User: The target is a DUF922 domain-containing protein from Cloacibacterium.

Target sequence: MKSDSTIVSYSSCGLSYTAFKDKANNKMKVRIDATFDPSKSWKHPIKTKNLNINHEQGHFDIAEIYARKLRKEFLENVKTEKDYQLKFKLIYQVMYGEFLDYQNYYDNITKRGTNDEKQNELDAEIKARLKKLERYKN

Starting minibinder: MRFLIFYDLTEDERFSAPEPPRFVAGSLDDVRDKAKRRAEELRDEHGADVLAQIFDLDAGRFLPGPKITADGDVSDNPEEVEADFLFLR

Computed backbone of the complex, before any changes:
Amino acid sequence: MKSDSTIVSYSSCGLSYTAFKDKANNKMKVRIDATFDPSKSWKHPIKTKNLNINHEQGHFDIAEIYARKLRKEFLENVKTEKDYQLKFKLIYQVMYGEFLDYQNYYDNITKRGTNDEKQNELDAEIKARLKKLERYKN
Amino acid sequence: MRFLIFYDLTEDERFSAPEPPRFVAGSLDDVRDKAKRRAEELRDEHGADVLAQIFDLDAGRFLPGPKITADGDVSDNPEEVEADFLFLR
């Protein structure tokens, strides 16, 4: 049981950020992205070429949900470099954990995309969560 | 004891994480050594200053961690990092 979490397909989808200090006003800014690395997808790079694009889109959309949640948390909690160092890094760790948990849930419920009914249900859930966070889109 | 190690690349007021935080269990000495070694690898790989911050999960607080510079000359002295935190607090 504890080993299956390390082989989850979501390893190709992730979250990244770059924080920087705006030299004009010394306030912290951030760029946060949902990312997709095809070299890490499935252990079968050819597989991502032609297979199950709808299921893989869900993995990326989940990453975007959490990118939007992180953008919200940054805007609400971070003005200074000290805020970034002491608050945002911990926020990021917590959100990254929730992101991984939801990715696992998504794969478990959809049977890695082989359960169409559950896939459709999760697609709708993901879409609704993106909509609620639409203002935090890049 | 349980720790999280965060790594930041720093360059001209930009801060980025080259990798996710790492959970590490062990003594503080072992964790500091691991943080230093990994920070040196990241500095060499990216050509940038690397700050390693250590968060003590059991105590719920940050501890001093090494800073490794791109030119390799700056002290990875915990006292320098510790003093920076103390003066900021």

All structures and binding outcomes here are computed, not measured. What does the binder change L88M do?

Advisor: L88 sits in a loop, and its contacts are unknown because the starting binder cannot be placed reliably on the target. Computed binding stays about level. The mutant's placement is also uncertain, and the start remains the running best.

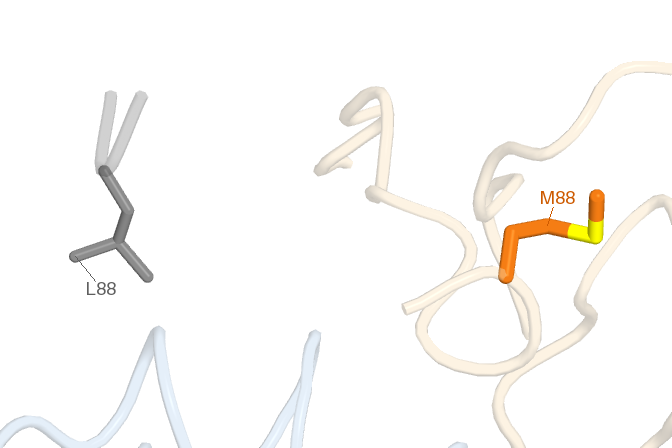
L88M, with the old binder overlaid on the new pose, the old side chain gray and the new one orange; target residues, blue in close-ups, are too distant to appear. Dashes in these pictures mark polar contacts in a single prediction; some don't hold up in repeat predictions, and the text doesn't count them.

User: What about F62Y?

Advisor: F62, in the binder's fourth strand, likewise has no dependable contacts. There is no real change in computed binding. Y62 hydrogen-bonds to the backbone of target Q85 and L86 and rests against L86 and L90, but these contacts bring no clear advantage, so F62 stays.

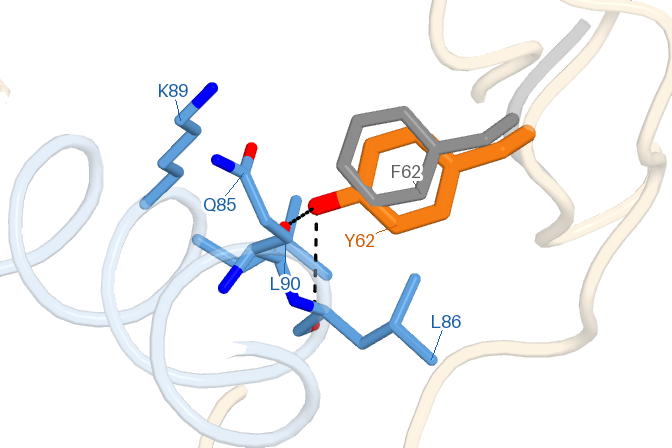
F62Y beside target Q85, L86, K89 and L90.

User: And F15V?

Advisor: F15 lies in the binder's second strand, its partners also unresolved. Computed binding goes down. The mutant has no trustworthy placement either, so contacts cannot explain the loss, though the larger aromatic side chain may matter.

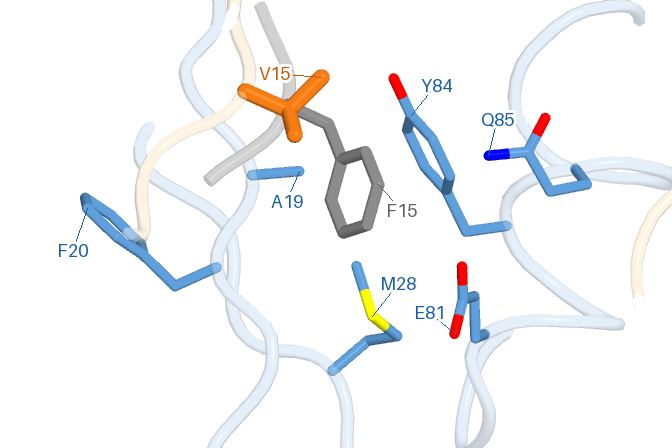
F15V with target A19, F20, M28, E81, Y84 and Q85.

User: How does Q53S fare?

Advisor: Q53 is in the binder's third strand, with no contacts that can be assigned. This time computed binding goes up, and the mutant becomes the running best. S53 hydrogen-bonds to target K89, suggesting that a short side chain puts its hydroxyl where the lysine can reach it.

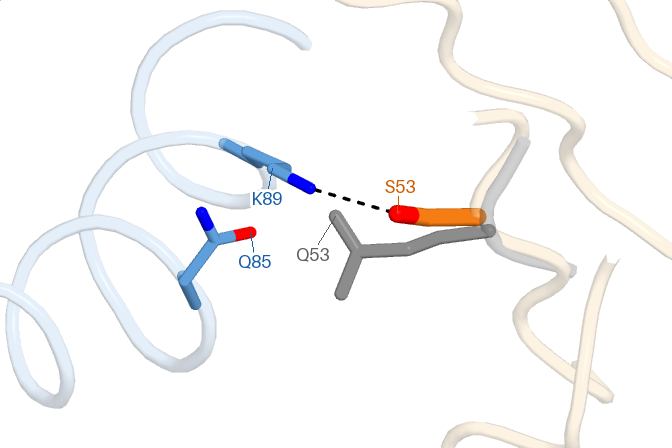
Q53S near target Q85 and K89.

User: What happens when L57R is added?

Advisor: L57 is a binder loop residue with no consistent target contact. Computed binding rises sharply, so the running best now carries Q53S and L57R. R57 has no lasting contact either, leaving the gain unexplained by the interface. An effect on the loop's shape or the binder's charge is possible.

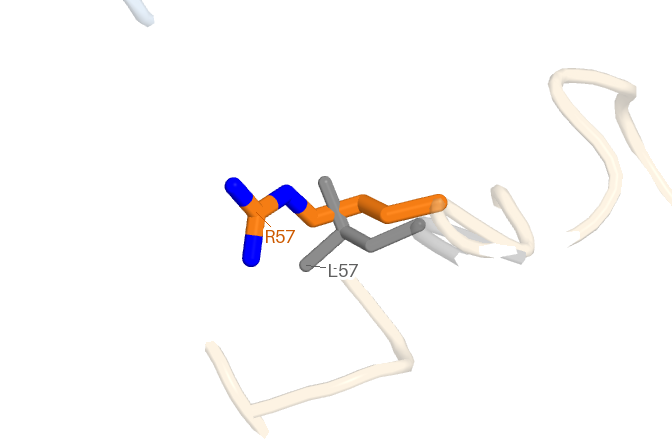
L57R, with no target residue near enough to show.

User: What does F15I do?

Advisor: In the running best, binder F15 shares a backbone hydrogen bond with target A19 and nestles against M28, E81 and Y84. With isoleucine, computed binding goes down steeply. I15 keeps the backbone bond and touches A19 and Y84, while binder L88 picks up target L90. The M28 and E81 contacts vanish, probably because isoleucine cannot span the space the ring fills.

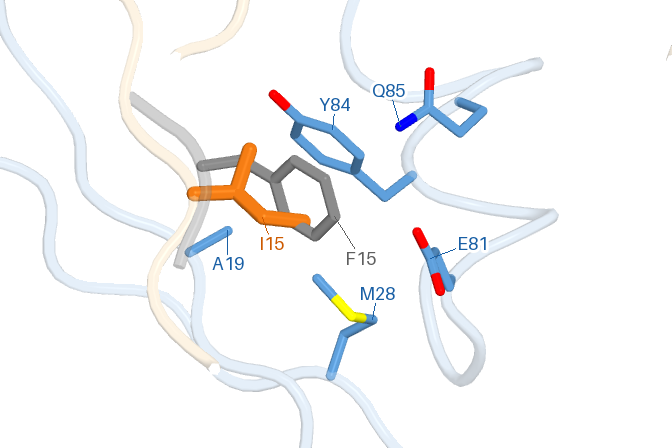
F15I among target A19, M28, E81, Y84 and Q85.

User: And P21V?

Advisor: Binder P21, in a loop, lies against Y92 and Q93 on a target helix. The change brings a large drop in computed binding, and the binder's position becomes uncertain. Proline's ring restricts the backbone, so it may hold this loop in a shape that fits the helix.

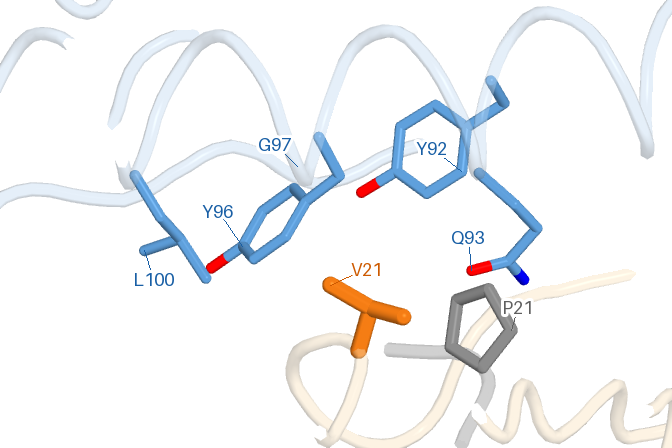
P21V with target Y92, Q93, Y96, G97 and L100.

User: What about E13F?

Advisor: E13, in a binder loop, only grazes target A19, F20 and K21. Computed binding falls a long way. Yet F13 makes a backbone hydrogen bond with target K21 and leans on K21 and K23, so the added contacts do not account for the result. An acidic side chain may suit these positively charged lysines better than a hydrophobic ring.

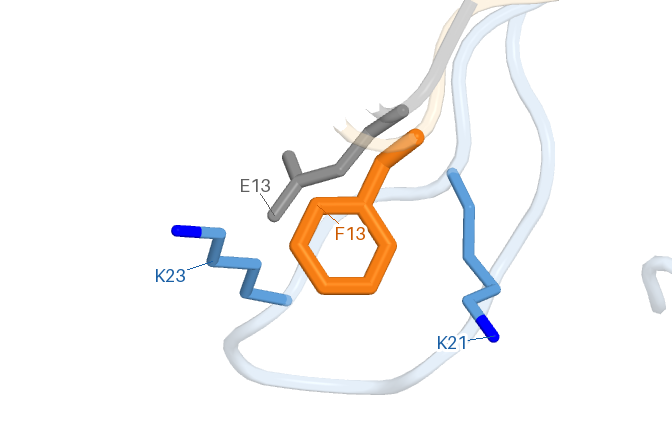
E13F beside target K21 and K23.

User: How does A17P compare?

Advisor: The binder's loop residue A17 touches the target's Y17. Computed binding goes up, and A17P joins Q53S and L57R in the running best. P17 still meets Y17, while binder S16 gains a hydrogen bond to that tyrosine's backbone and binder E13 settles against target K21. Proline plausibly steadies the end of the binder's second strand alongside the target's strand.

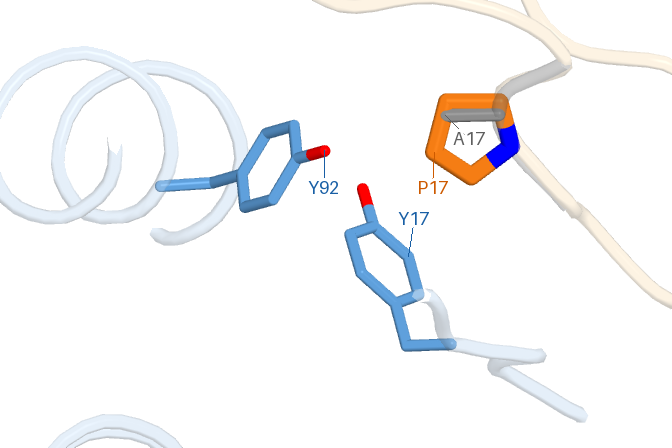
A17P with target Y17 and Y92.

User: With that proline in place, what does F15I do?

Advisor: Binder F15 still has its backbone bond to target A19 and its contacts with M28, E81 and Y84. Again, computed binding goes down heavily. I15 retains the backbone bond but otherwise rests only on Y84. Binder E13 gains target K23, but binder S16 loses its bond to the target Y17 backbone, and binder F85 leaves target L86. The proline apparently cannot make up for the missing aromatic ring.

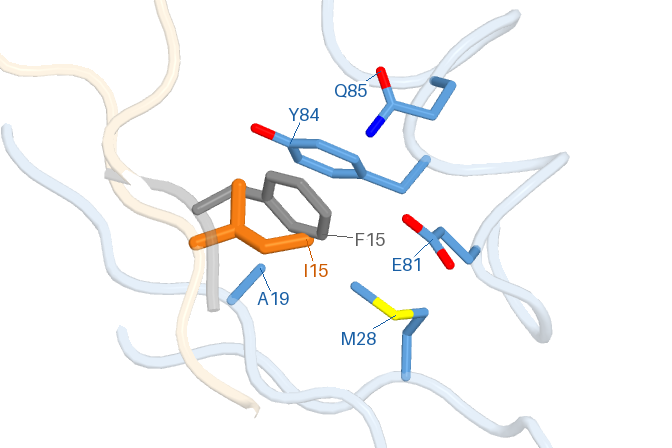
F15I shown with target A19, M28, E81, Y84 and Q85.

User: And P21L?

Advisor: Binder P21 continues to sit against target Y92 and Q93. Leucine sends computed binding far down, and the mutant cannot be placed with confidence. Since valine behaves similarly, hydrophobic character alone seems insufficient here, and proline's shape probably matters.

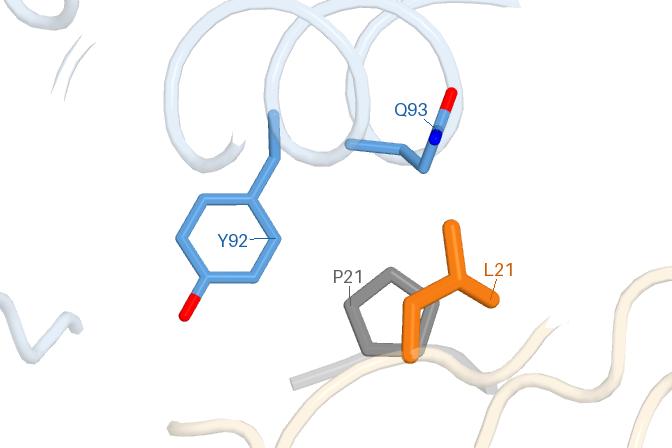
P21L, with the mutant overlaid on the earlier design's pose, beside target Y92 and Q93.

User: What comes of F85M?

Advisor: F85, in a loop near the binder's end, contacts target L86. Computed binding is essentially unchanged, so the running best keeps F85. M85 just brushes target L90, and binder E13 loses its contact with target K21. The ring's contact with L86 therefore appears dispensable.

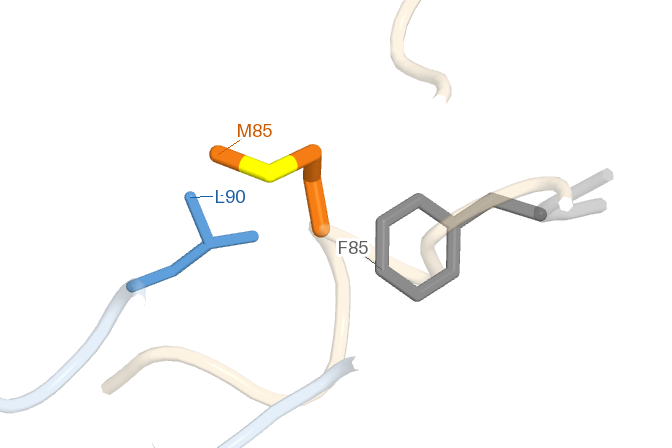
F85M near target L90, with the old binder overlaid on the new pose.

User: What about P17F?

Advisor: Binder P17 rests against target Y17. Computed binding drops substantially, and no reliable arrangement of the complex emerges. Phenylalanine removes proline's backbone restraint and may also be too bulky for a site that accommodates alanine and proline.

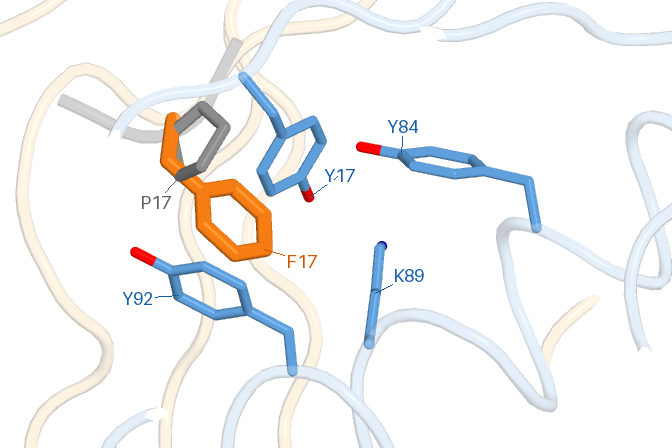
P17F with target Y17, Y84, K89 and Y92.

User: What if S53Q restores the original residue?

Advisor: Binder S53 hydrogen-bonds to target K89. On reversal, computed binding goes down. Q53 makes only glancing contact with K89, and binder F85 comes away from target L86. This agrees with the forward change: both residues can form hydrogen bonds, but serine's length seems to fit better.

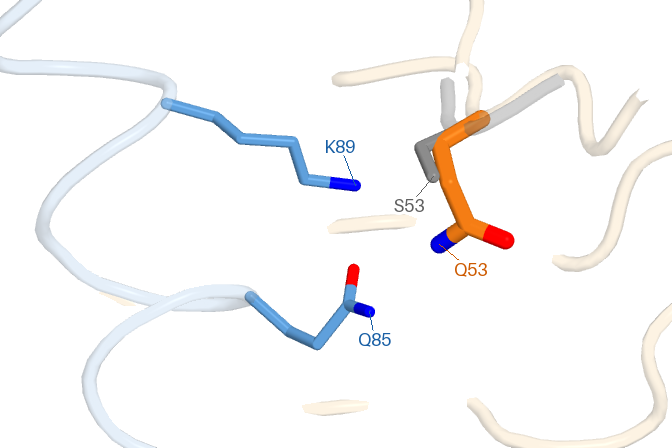
S53Q beside target Q85 and K89.

User: How does F85I fare?

Advisor: Binder F85 lies against target L86 in the running best. Computed binding holds about steady, and the change is not kept. I85 contacts target L90, as does binder L88. Together with the methionine mutant, this suggests that several hydrophobic side chains serve about equally well beside these leucines.

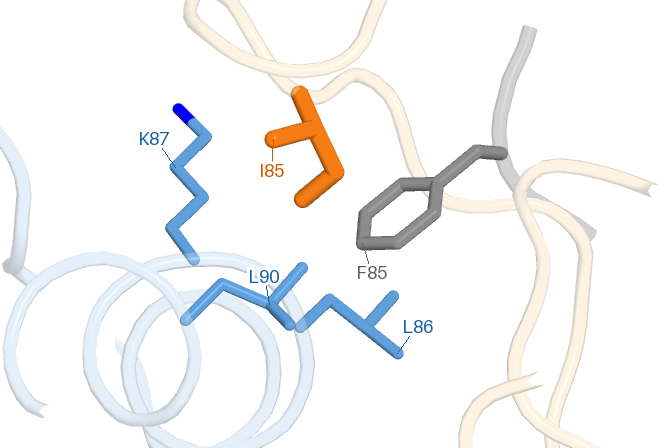
F85I near target L86, K87 and L90, with the old binder overlaid on the new pose.

User: And F15T?

Advisor: Binder F15 pairs its backbone with target A19 and fits against M28, E81 and Y84. Computed binding goes down by a wide margin. The binder shifts, and T15 touches target T18 without the A19 bond. Binder E13, R14 and F85 also lose their contacts with target K21, F20 and L86, respectively. Threonine, valine and isoleucine are all smaller than phenylalanine and branch close to the backbone, so they probably lack the reach and flat surface needed to anchor this strand.

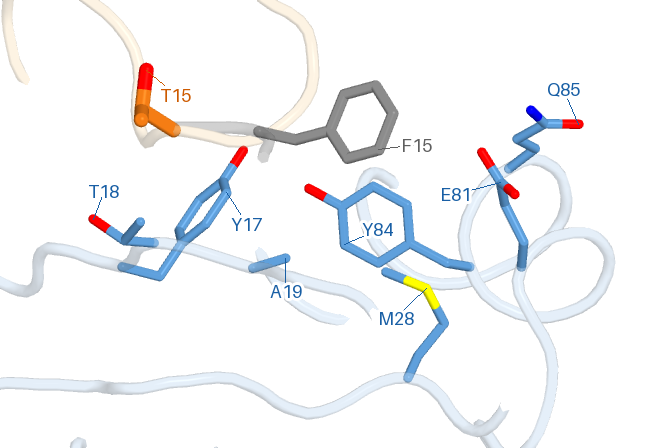
F15T among target Y17, T18, A19, M28, E81, Y84 and Q85.

User: Which design is best overall, and what does this target want from a binder?

Advisor: The best carries A17P, Q53S and L57R. Its computed binding is far above the start's, and its interface is confidently predicted.

Final sequence: MRFLIFYDLTEDERFSPPEPPRFVAGSLDDVRDKAKRRAEELRDEHGADVLASIFDRDAGRFLPGPKITADGDVSDNPEEVEADFLFLR

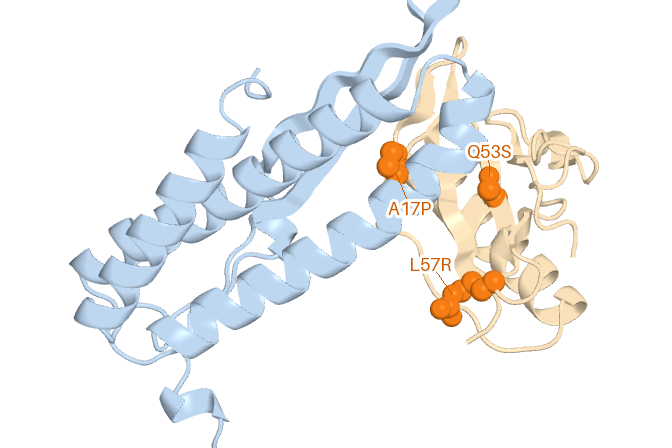
The whole final complex, with the target pale blue, the binder pale orange and the side chains changed by A17P, Q53S and L57R as orange spheres.

The predictions favor a binder that engages both a target strand and the neighboring helical surface. Along the strand, they favor phenylalanine at binder position 15, bonded through its backbone to target A19 and reaching M28, E81 and Y84. Around it, binder E13 meets target K21, R14 lies against target T18 and F20, and S16 hydrogen-bonds to target Y17 and T18. Proline is preferred at binder position 17, against target Y17, and at 21, against target Y92 and Q93.

On the helical surface, the predictions favor a small polar serine at binder position 53 to meet target K89. Binder L4, F6, F55 and F62 together cover target L86, K89, L90 and Q93, while binder D8 hydrogen-bonds to target Y84 and binder P20 touches target Y96, although no mutant establishes that these are required. Arginine is strongly favored over leucine at binder position 57 for reasons the contacts leave open, and position 85 accepts phenylalanine, methionine or isoleucine.

The predictions argue against smaller branched residues at binder position 15, valine or leucine at 21, phenylalanine at 13 or 17, and glutamine at 53.